# Shaping a nanobody against a Niastella DUF5666 protein

The target was a DUF5666 domain-containing protein from Niastella. Its site was a face of β-strands, rich in small and polar side chains, together with the adjoining loops.

Target sequence: MAKSAKKAKPKPKPSIKTKGETVKPQALTASSLVATEAPHSQQVNIAFTFTGGLGQATAVLFRRGVLINMQSVSNSGNINFSNVQTGDVVAVNGVCAGKAVVAINTDTVPDSPEEFTAGLIIASYLIK

Starting nanobody (VHH): EVQLVESGGGLVQAGGSLRLSCVASGITVRKHPLAWYRQPPGNERDWVATIYKTVSTEADSVKGRFTVSRDNAKNTLYLQMNSLEPEDTATYYCWDYNNRIWGQGTLVTVSS

This is the structural model for those sequences.
Amino acid sequence: MAKSAKKAKPKPKPSIKTKGETVKPQALTASSLVATEAPHSQQVNIAFTFTGGLGQATAVLFRRGVLINMQSVSNSGNINFSNVQTGDVVAVNGVCAGKAVVAINTDTVPDSPEEFTAGLIIASYLIK
Amino acid sequence: EVQLVESGGGLVQAGGSLRLSCVASGITVRKHPLAWYRQPPGNERDWVATIYKTVSTEADSVKGRFTVSRDNAKNTLYLQMNSLEPEDTATYYCWDYNNRIWGQGTLVTVSS
Repeated sequence: MAKSAKKAKPKPKPSIKTKGETVKPQALTASSLVATEAPHSQQVNIAFTFTGGLGQATAVLFRRGVLINMQSVSNSGNINFSNVQTGDVVAVNGVCAGKAVVAINTDTVPDSPEEFTAGLIIASYLIK
Repeated sequence: EVQLVESGGGLVQAGGSLRLSCVASGITVRKHPLAWYRQPPGNERDWVATIYKTVSTEADSVKGRFTVSRDNAKNTLYLQMNSLEPEDTATYYCWDYNNRIWGQGTLVTVSS
């Protein structure tokens, strides 16, 4: 299990880790009178599907680098965050003995679903 | 093009049952994570259930009452809703996580 410290197969991509750790929230501008309303607020659902073994994962919602919310699953399940805004980042950290699929119900960078083989689940998703 | 078309909604009395269907085209339902969501009047869409491969999950508010399933031969996703309550009144949508597309929705109204 110590060897599971990585997503096993893929070599670490700077974009995944960098985007997960350093992706800045998209700047919001008040360039129009409509833009003076609060940023769009939405519910974001993250589906975790573990097959071929057990897994667990934590999703952390960051806004401009500040932790807003955090939830975890023990084996397959869904995490819901309310009041999510464009530019927020969902950081996912976990481990799976078999396969894991992370799927998000809104547009993100990078795209979901994303599949992980046995080992670490490390990903960050910028909410568009 | 991927399309999802929901059906089976309607008016039902509390305690009753309905089965919703979501017929897919342009995808094979066996291969994608798929979900049911619902949007109560005046509210945001709430997750109801997800199915992928052999795994299904349901929201706590509907566990024991709702079951998500699929029929691969008919390329159709189902939501069996039992012991319906007025709070289940909503437009129900299916969702394909891979293509990030919604169906048009089917209205379920549960009367007291």

All structures and outcomes here were computed, with no affinity measurements behind them. Numbering runs sequentially along each chain and follows no antibody scheme. Each variant was compared with its parent, the best design up to that point.

## CDR1 and its CDR3 neighbours

The first variant put aspartate in place of Thr28 and serine in place of Arg30, both in CDR1. Predicted affinity rose, and the pair was carried forward. Neither position held a stable target contact before or after. Elsewhere, binder Glu44 gained packing against target Gln43, binder Lys53 no longer sat near the like-charged target Lys99, and binder Tyr97 lost a hydrogen bond to target Asn45. The benefit may have been indirect, and neither substitution could be credited alone.

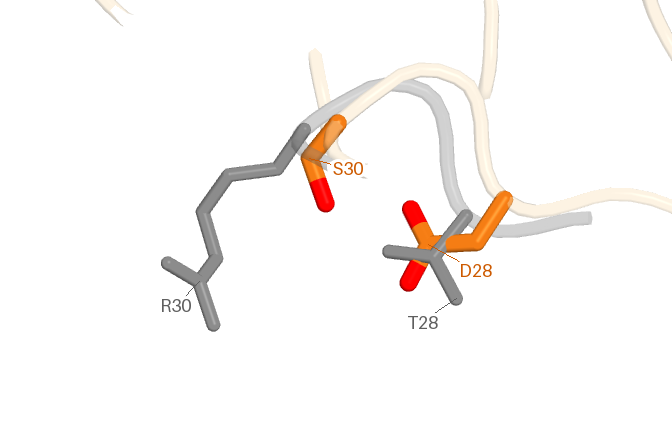
Aspartate and serine in place of Thr28 and Arg30, with old side chains gray and new ones orange; target residues, blue in other close-ups, are too distant to appear. Throughout, dashed lines are the polar contacts of just the one model drawn; only those that persist from model to model count as bonds in the text.

Leucine in place of CDR1 Pro33, with phenylalanine in place of CDR3 Asn98, was disfavored by the calculation. Both original residues had rested against target Pro113. Phenylalanine still did, but leucine only grazed target Thr49, Val101 and Ala103. Looser packing at position 33 was a possible cause, though the two effects were not separated.

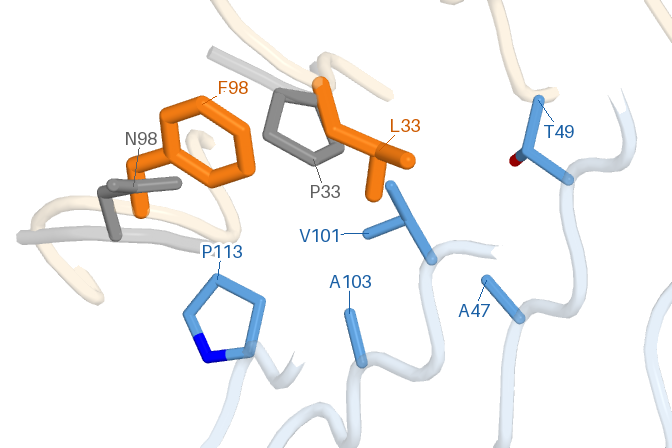
Leucine and phenylalanine in place of Pro33 and Asn98, with target Thr49, Val101, Ala103 and Pro113.

Valine in place of Pro33, together with methionine in place of CDR3 Tyr97, was predicted to be severely damaging. In the parent, the proline met target Pro113 and the tyrosine lay across target Ala47, Ala103, Ile104 and Asn105. The variant could not be docked reliably. Small alanines leave room for a broad, flat ring, which flexible methionine may have replaced poorly, but valine could also have contributed.

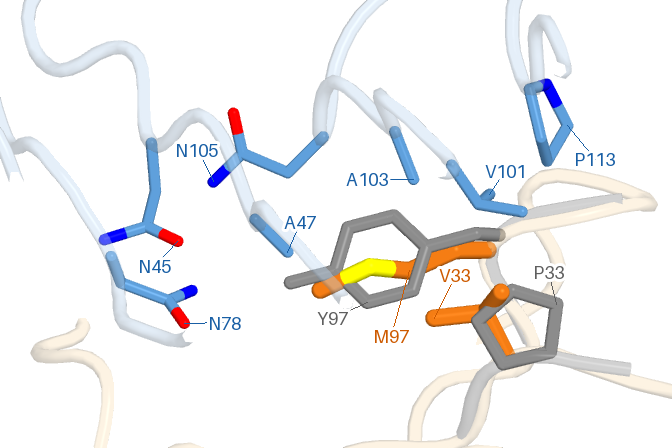
Valine and methionine in place of Pro33 and Tyr97, laid onto the parent's pose with target Ala47, Ala103, Asn105 and Pro113.

## CDR3 along the strands and adjoining loop

Lysine in place of Arg100 was expected to enhance affinity, and this variant became the parent. Arginine had formed salt bridges with target Asp107 and Asp111 and a hydrogen bond to the backbone of target Ser112. Lysine kept the links to Asp111 and Ser112. A positive charge suited this acidic loop in either form, and the contacts did not explain why lysine did better.

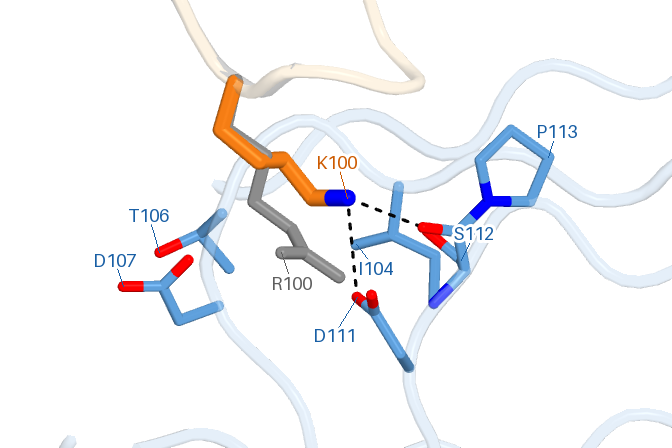
Lysine in place of Arg100, with the old binder laid onto the new pose beside target Asp107, Asp111 and Ser112.

With aspartate in place of Asn98, predicted affinity fell. Both side chains leaned on target Pro113, so packing offered no explanation. A negative charge may have been unwelcome near a loop that already carried aspartates.

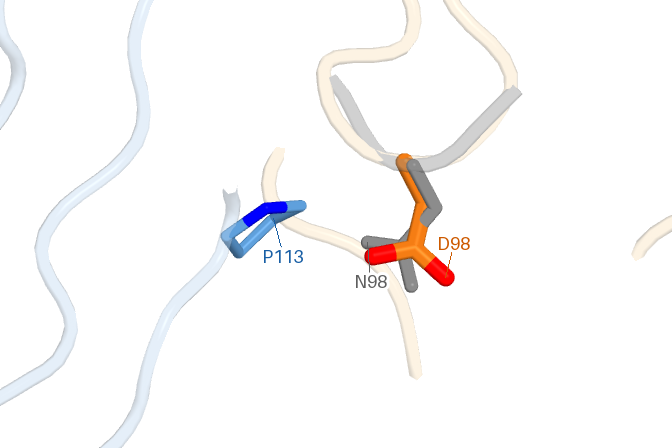
Aspartate in place of Asn98, beside target Pro113.

Isoleucine in place of Asn98 was predicted to be tolerated, leaving things about level, and was not kept. It preserved the contact with target Pro113, while the binder shifted and its Pro33 lost touch with that residue. Extra hydrophobicity at position 98 apparently bought nothing overall.

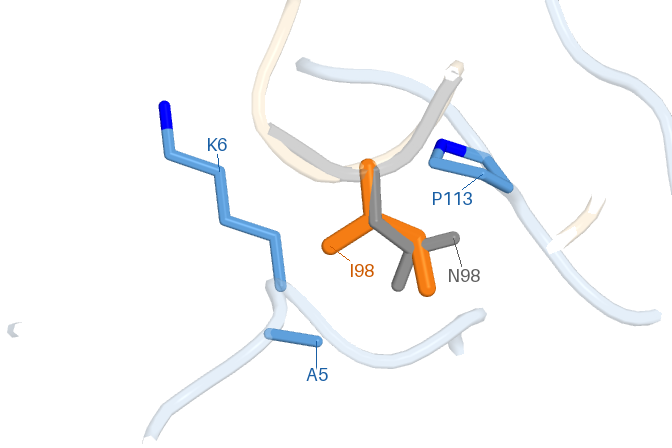
Isoleucine in place of Asn98, with the old binder laid onto the new pose near target Ala5, Lys6 and Pro113.

Glutamate in place of Tyr97, combined with tyrosine in place of Asn98, was strongly disfavored by the calculation. No dependable complex emerged to show what became of the old contacts around target Ala103 and Pro113. An aromatic ring one position along evidently did not rescue the design.

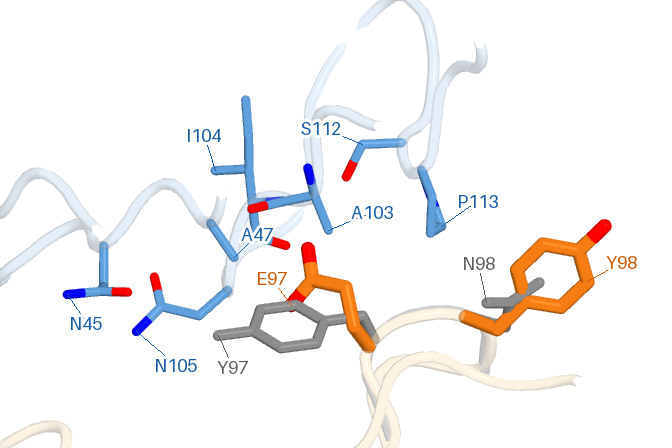
Glutamate and tyrosine in place of Tyr97 and Asn98, laid onto the parent's pose with target Ala47, Ala103, Asn105 and Pro113.

Lysine in place of Tyr97, on its own, was expected to reduce affinity sharply. The parent's ring had covered target Ala47, Ala103, Ile104 and Asn105, and without it the binding mode became uncertain. This variant isolated position 97, suggesting that a slender, charged side chain was a poor match for that largely nonpolar patch.

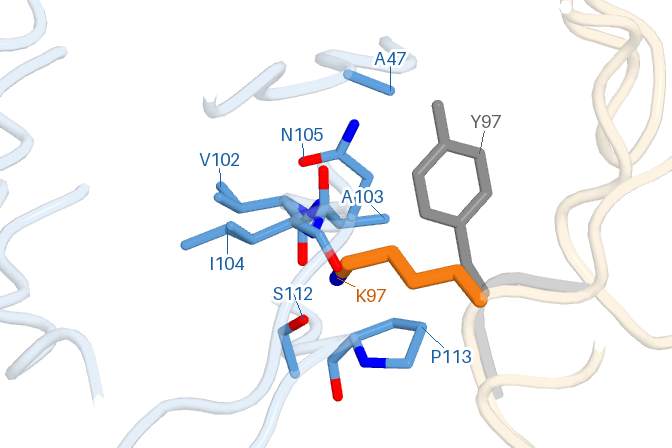
Lysine in place of Tyr97, laid onto the parent's pose with target Ala47, Ala103, Ile104 and Asn105.

Serine in place of Tyr97, paired with isoleucine in place of Asn98, sent predicted affinity steeply down. Again the binder had no trustworthy placement. Since isoleucine alone had been tolerated, serine was the likelier cause, probably being too small to cover the surface beneath the tyrosine.

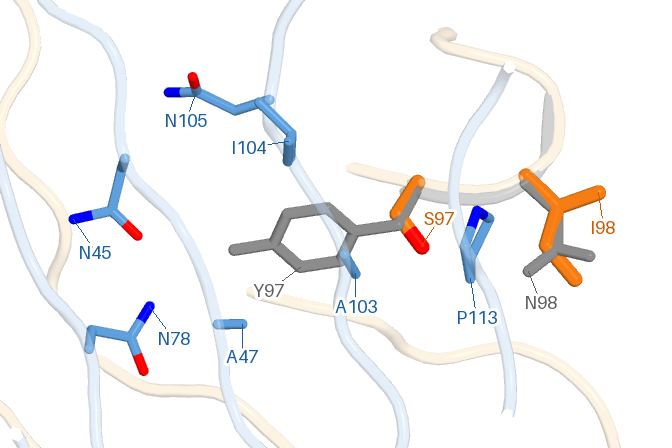
Serine and isoleucine in place of Tyr97 and Asn98, laid onto the parent's pose with target Ala47, Ala103, Ile104 and Pro113.

## CDR2 and CDR1 across the strand face

Arginine in place of CDR2 Val55 was predicted to be highly damaging. Valine had sat against target Thr49, whereas the variant gave no credible bound arrangement. A long, charged side chain may not have fitted where a compact one met the strand.

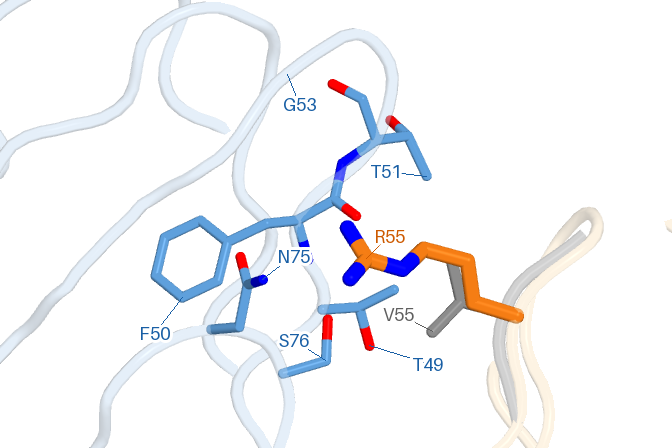
Arginine in place of Val55, laid onto the parent's pose with target Thr49, Phe50, Thr51 and Ser76.

Isoleucine in place of Pro33 was favored by the calculation and joined the parent. It kept proline's contact with target Pro113 and also reached target Val101. The binder shifted, and its Tyr97 gained a hydrogen bond to target Asn78. The branched side chain plausibly suited this nonpolar spot, although the gain could have come from the overall repositioning. Leucine and valine had been tried only alongside other substitutions, so neither offered a clean comparison.

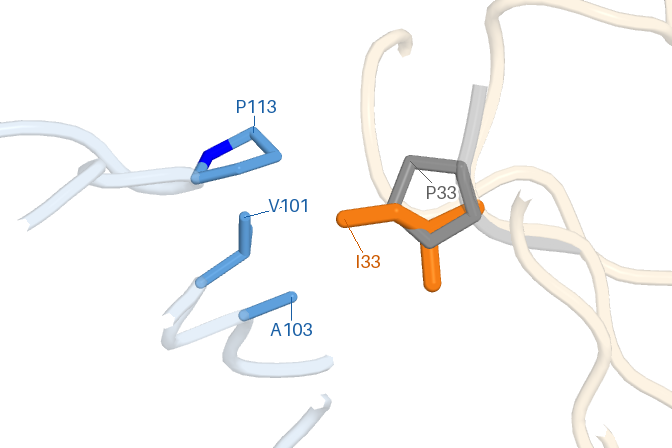
Isoleucine in place of Pro33, with the old binder laid onto the new pose beside target Val101, Ala103 and Pro113.

With phenylalanine in place of CDR2 Thr57, predicted affinity fell a long way. The ring retained threonine's contacts with target Ser76 and Gly77 and added target Thr49. However, binder Val55 lost its hold on Thr49, and binder Trp47 came away from target Asn45. The bulky ring seemed to gain its contact at its neighbours' expense.

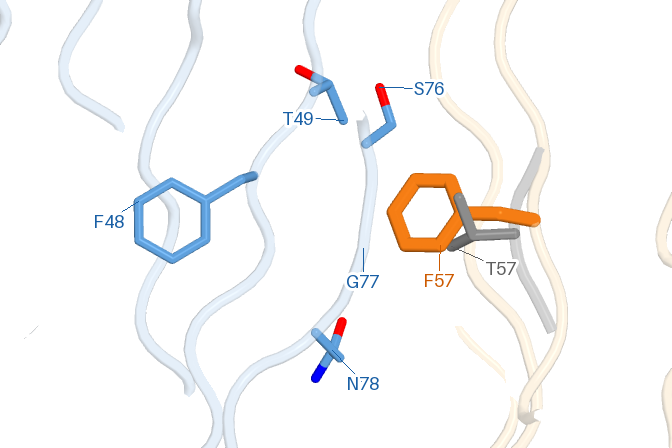
Phenylalanine in place of Thr57, with target Thr49, Ser76, Gly77 and Asn78.

Serine in place of CDR2 Thr50, with methionine in place of CDR3 Tyr97, was expected to reduce affinity greatly. The threonine had only brushed target Ala47 and Asn78, while the tyrosine covered its usual patch and hydrogen-bonded to target Asn45 and Asn78. The variant's position on the target was unresolved. Losing the ring and its hydroxyl was the more plausible cause, though serine's share remained unknown.

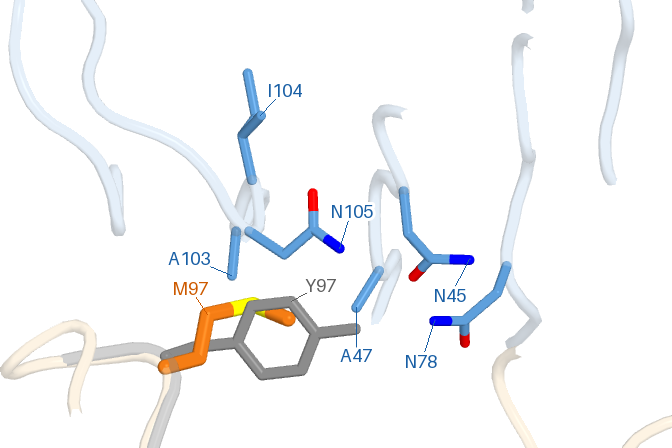
Methionine in place of Tyr97, laid onto the parent's pose with target Asn45, Ala47, Asn78 and Ala103.

Serine in place of CDR2 Lys53 left predicted affinity essentially unchanged, so the parent stayed. Lysine had no consistent partner, and serine made only glancing contact with target Thr51, as might be expected at the interface rim. Binder Ile33 lost its packing against target Val101, hinting that this contact alone was not decisive.

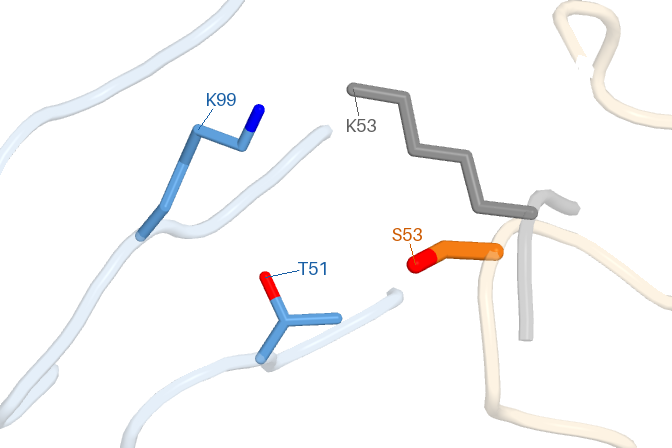
Serine in place of Lys53, with target Thr51 and Lys99.

## CDR3 at the acidic loop

Leucine in place of Lys100 was heavily disfavored by the calculation. Like lysine, it lay against target Thr106 and Asp107, but it could supply neither the salt bridge to Asp111 nor the hydrogen bond to the Ser112 backbone. The binder shifted and its Ile33 picked up target Ala103, which apparently did not make up for the lost polar interactions.

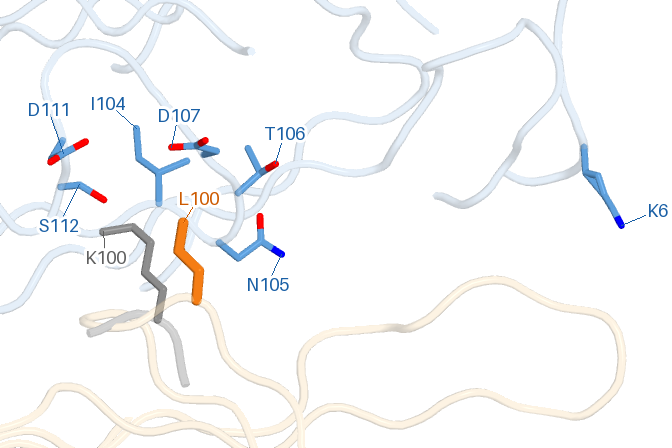
Leucine in place of Lys100, with target Thr106, Asp107, Asp111 and Ser112.

Asparagine in place of Lys100 was predicted to be very damaging. No reliable complex remained to compare with lysine's links to target Asp111 and Ser112. Asparagine can donate hydrogen bonds but is short and neutral, so the position probably needed reach and positive charge together.

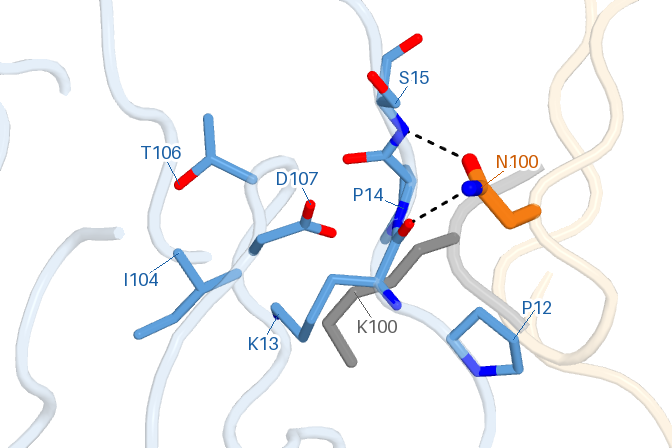
Asparagine in place of Lys100, with target residues including Ile104, Thr106 and Asp107.

## The whole interface

The best design carried Asp28, Ser30, Ile33 and Lys100. The calculation favored it by a wide margin over the start, and its interface was modelled with confidence.

Final sequence: EVQLVESGGGLVQAGGSLRLSCVASGIDVSKHILAWYRQPPGNERDWVATIYKTVSTEADSVKGRFTVSRDNAKNTLYLQMNSLEPEDTATYYCWDYNNKIWGQGTLVTVSS

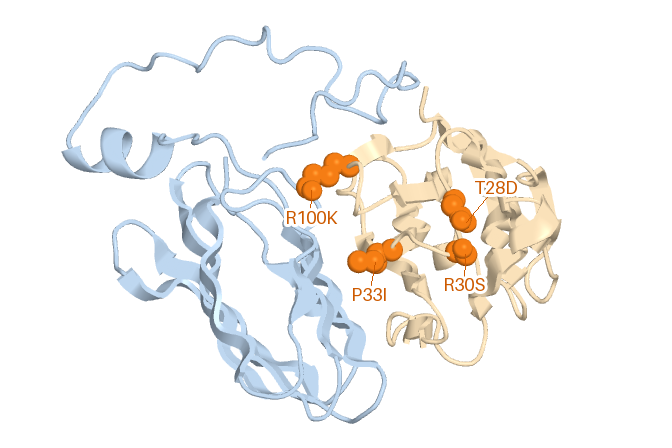
The final complex, with the target pale blue, the binder pale orange and side chains that differ from the start as orange spheres.

The predictions favored tyrosine at binder position 97, spread over target Ala47 and Ala103 and hydrogen-bonded to nearby asparagines; every variant lacking it fared far worse. They also favored a long, positive side chain at 100 facing target Asp111, preferably lysine, and isoleucine at 33 against target Pro113. Compact Val55 and Thr57 suited the strand face. Binder Tyr37, Glu44, Trp47, Tyr52 and Trp95 completed the interface but were never varied, while Asp28 and Ser30 helped as a pair without steady contact.

Serine at 53 and isoleucine at 98 were tolerated without gain. The choices to avoid, according to the predictions, were nonaromatic residues at 97, neutral ones at 100, aspartate at 98, arginine at 55 and a bulky ring at 57.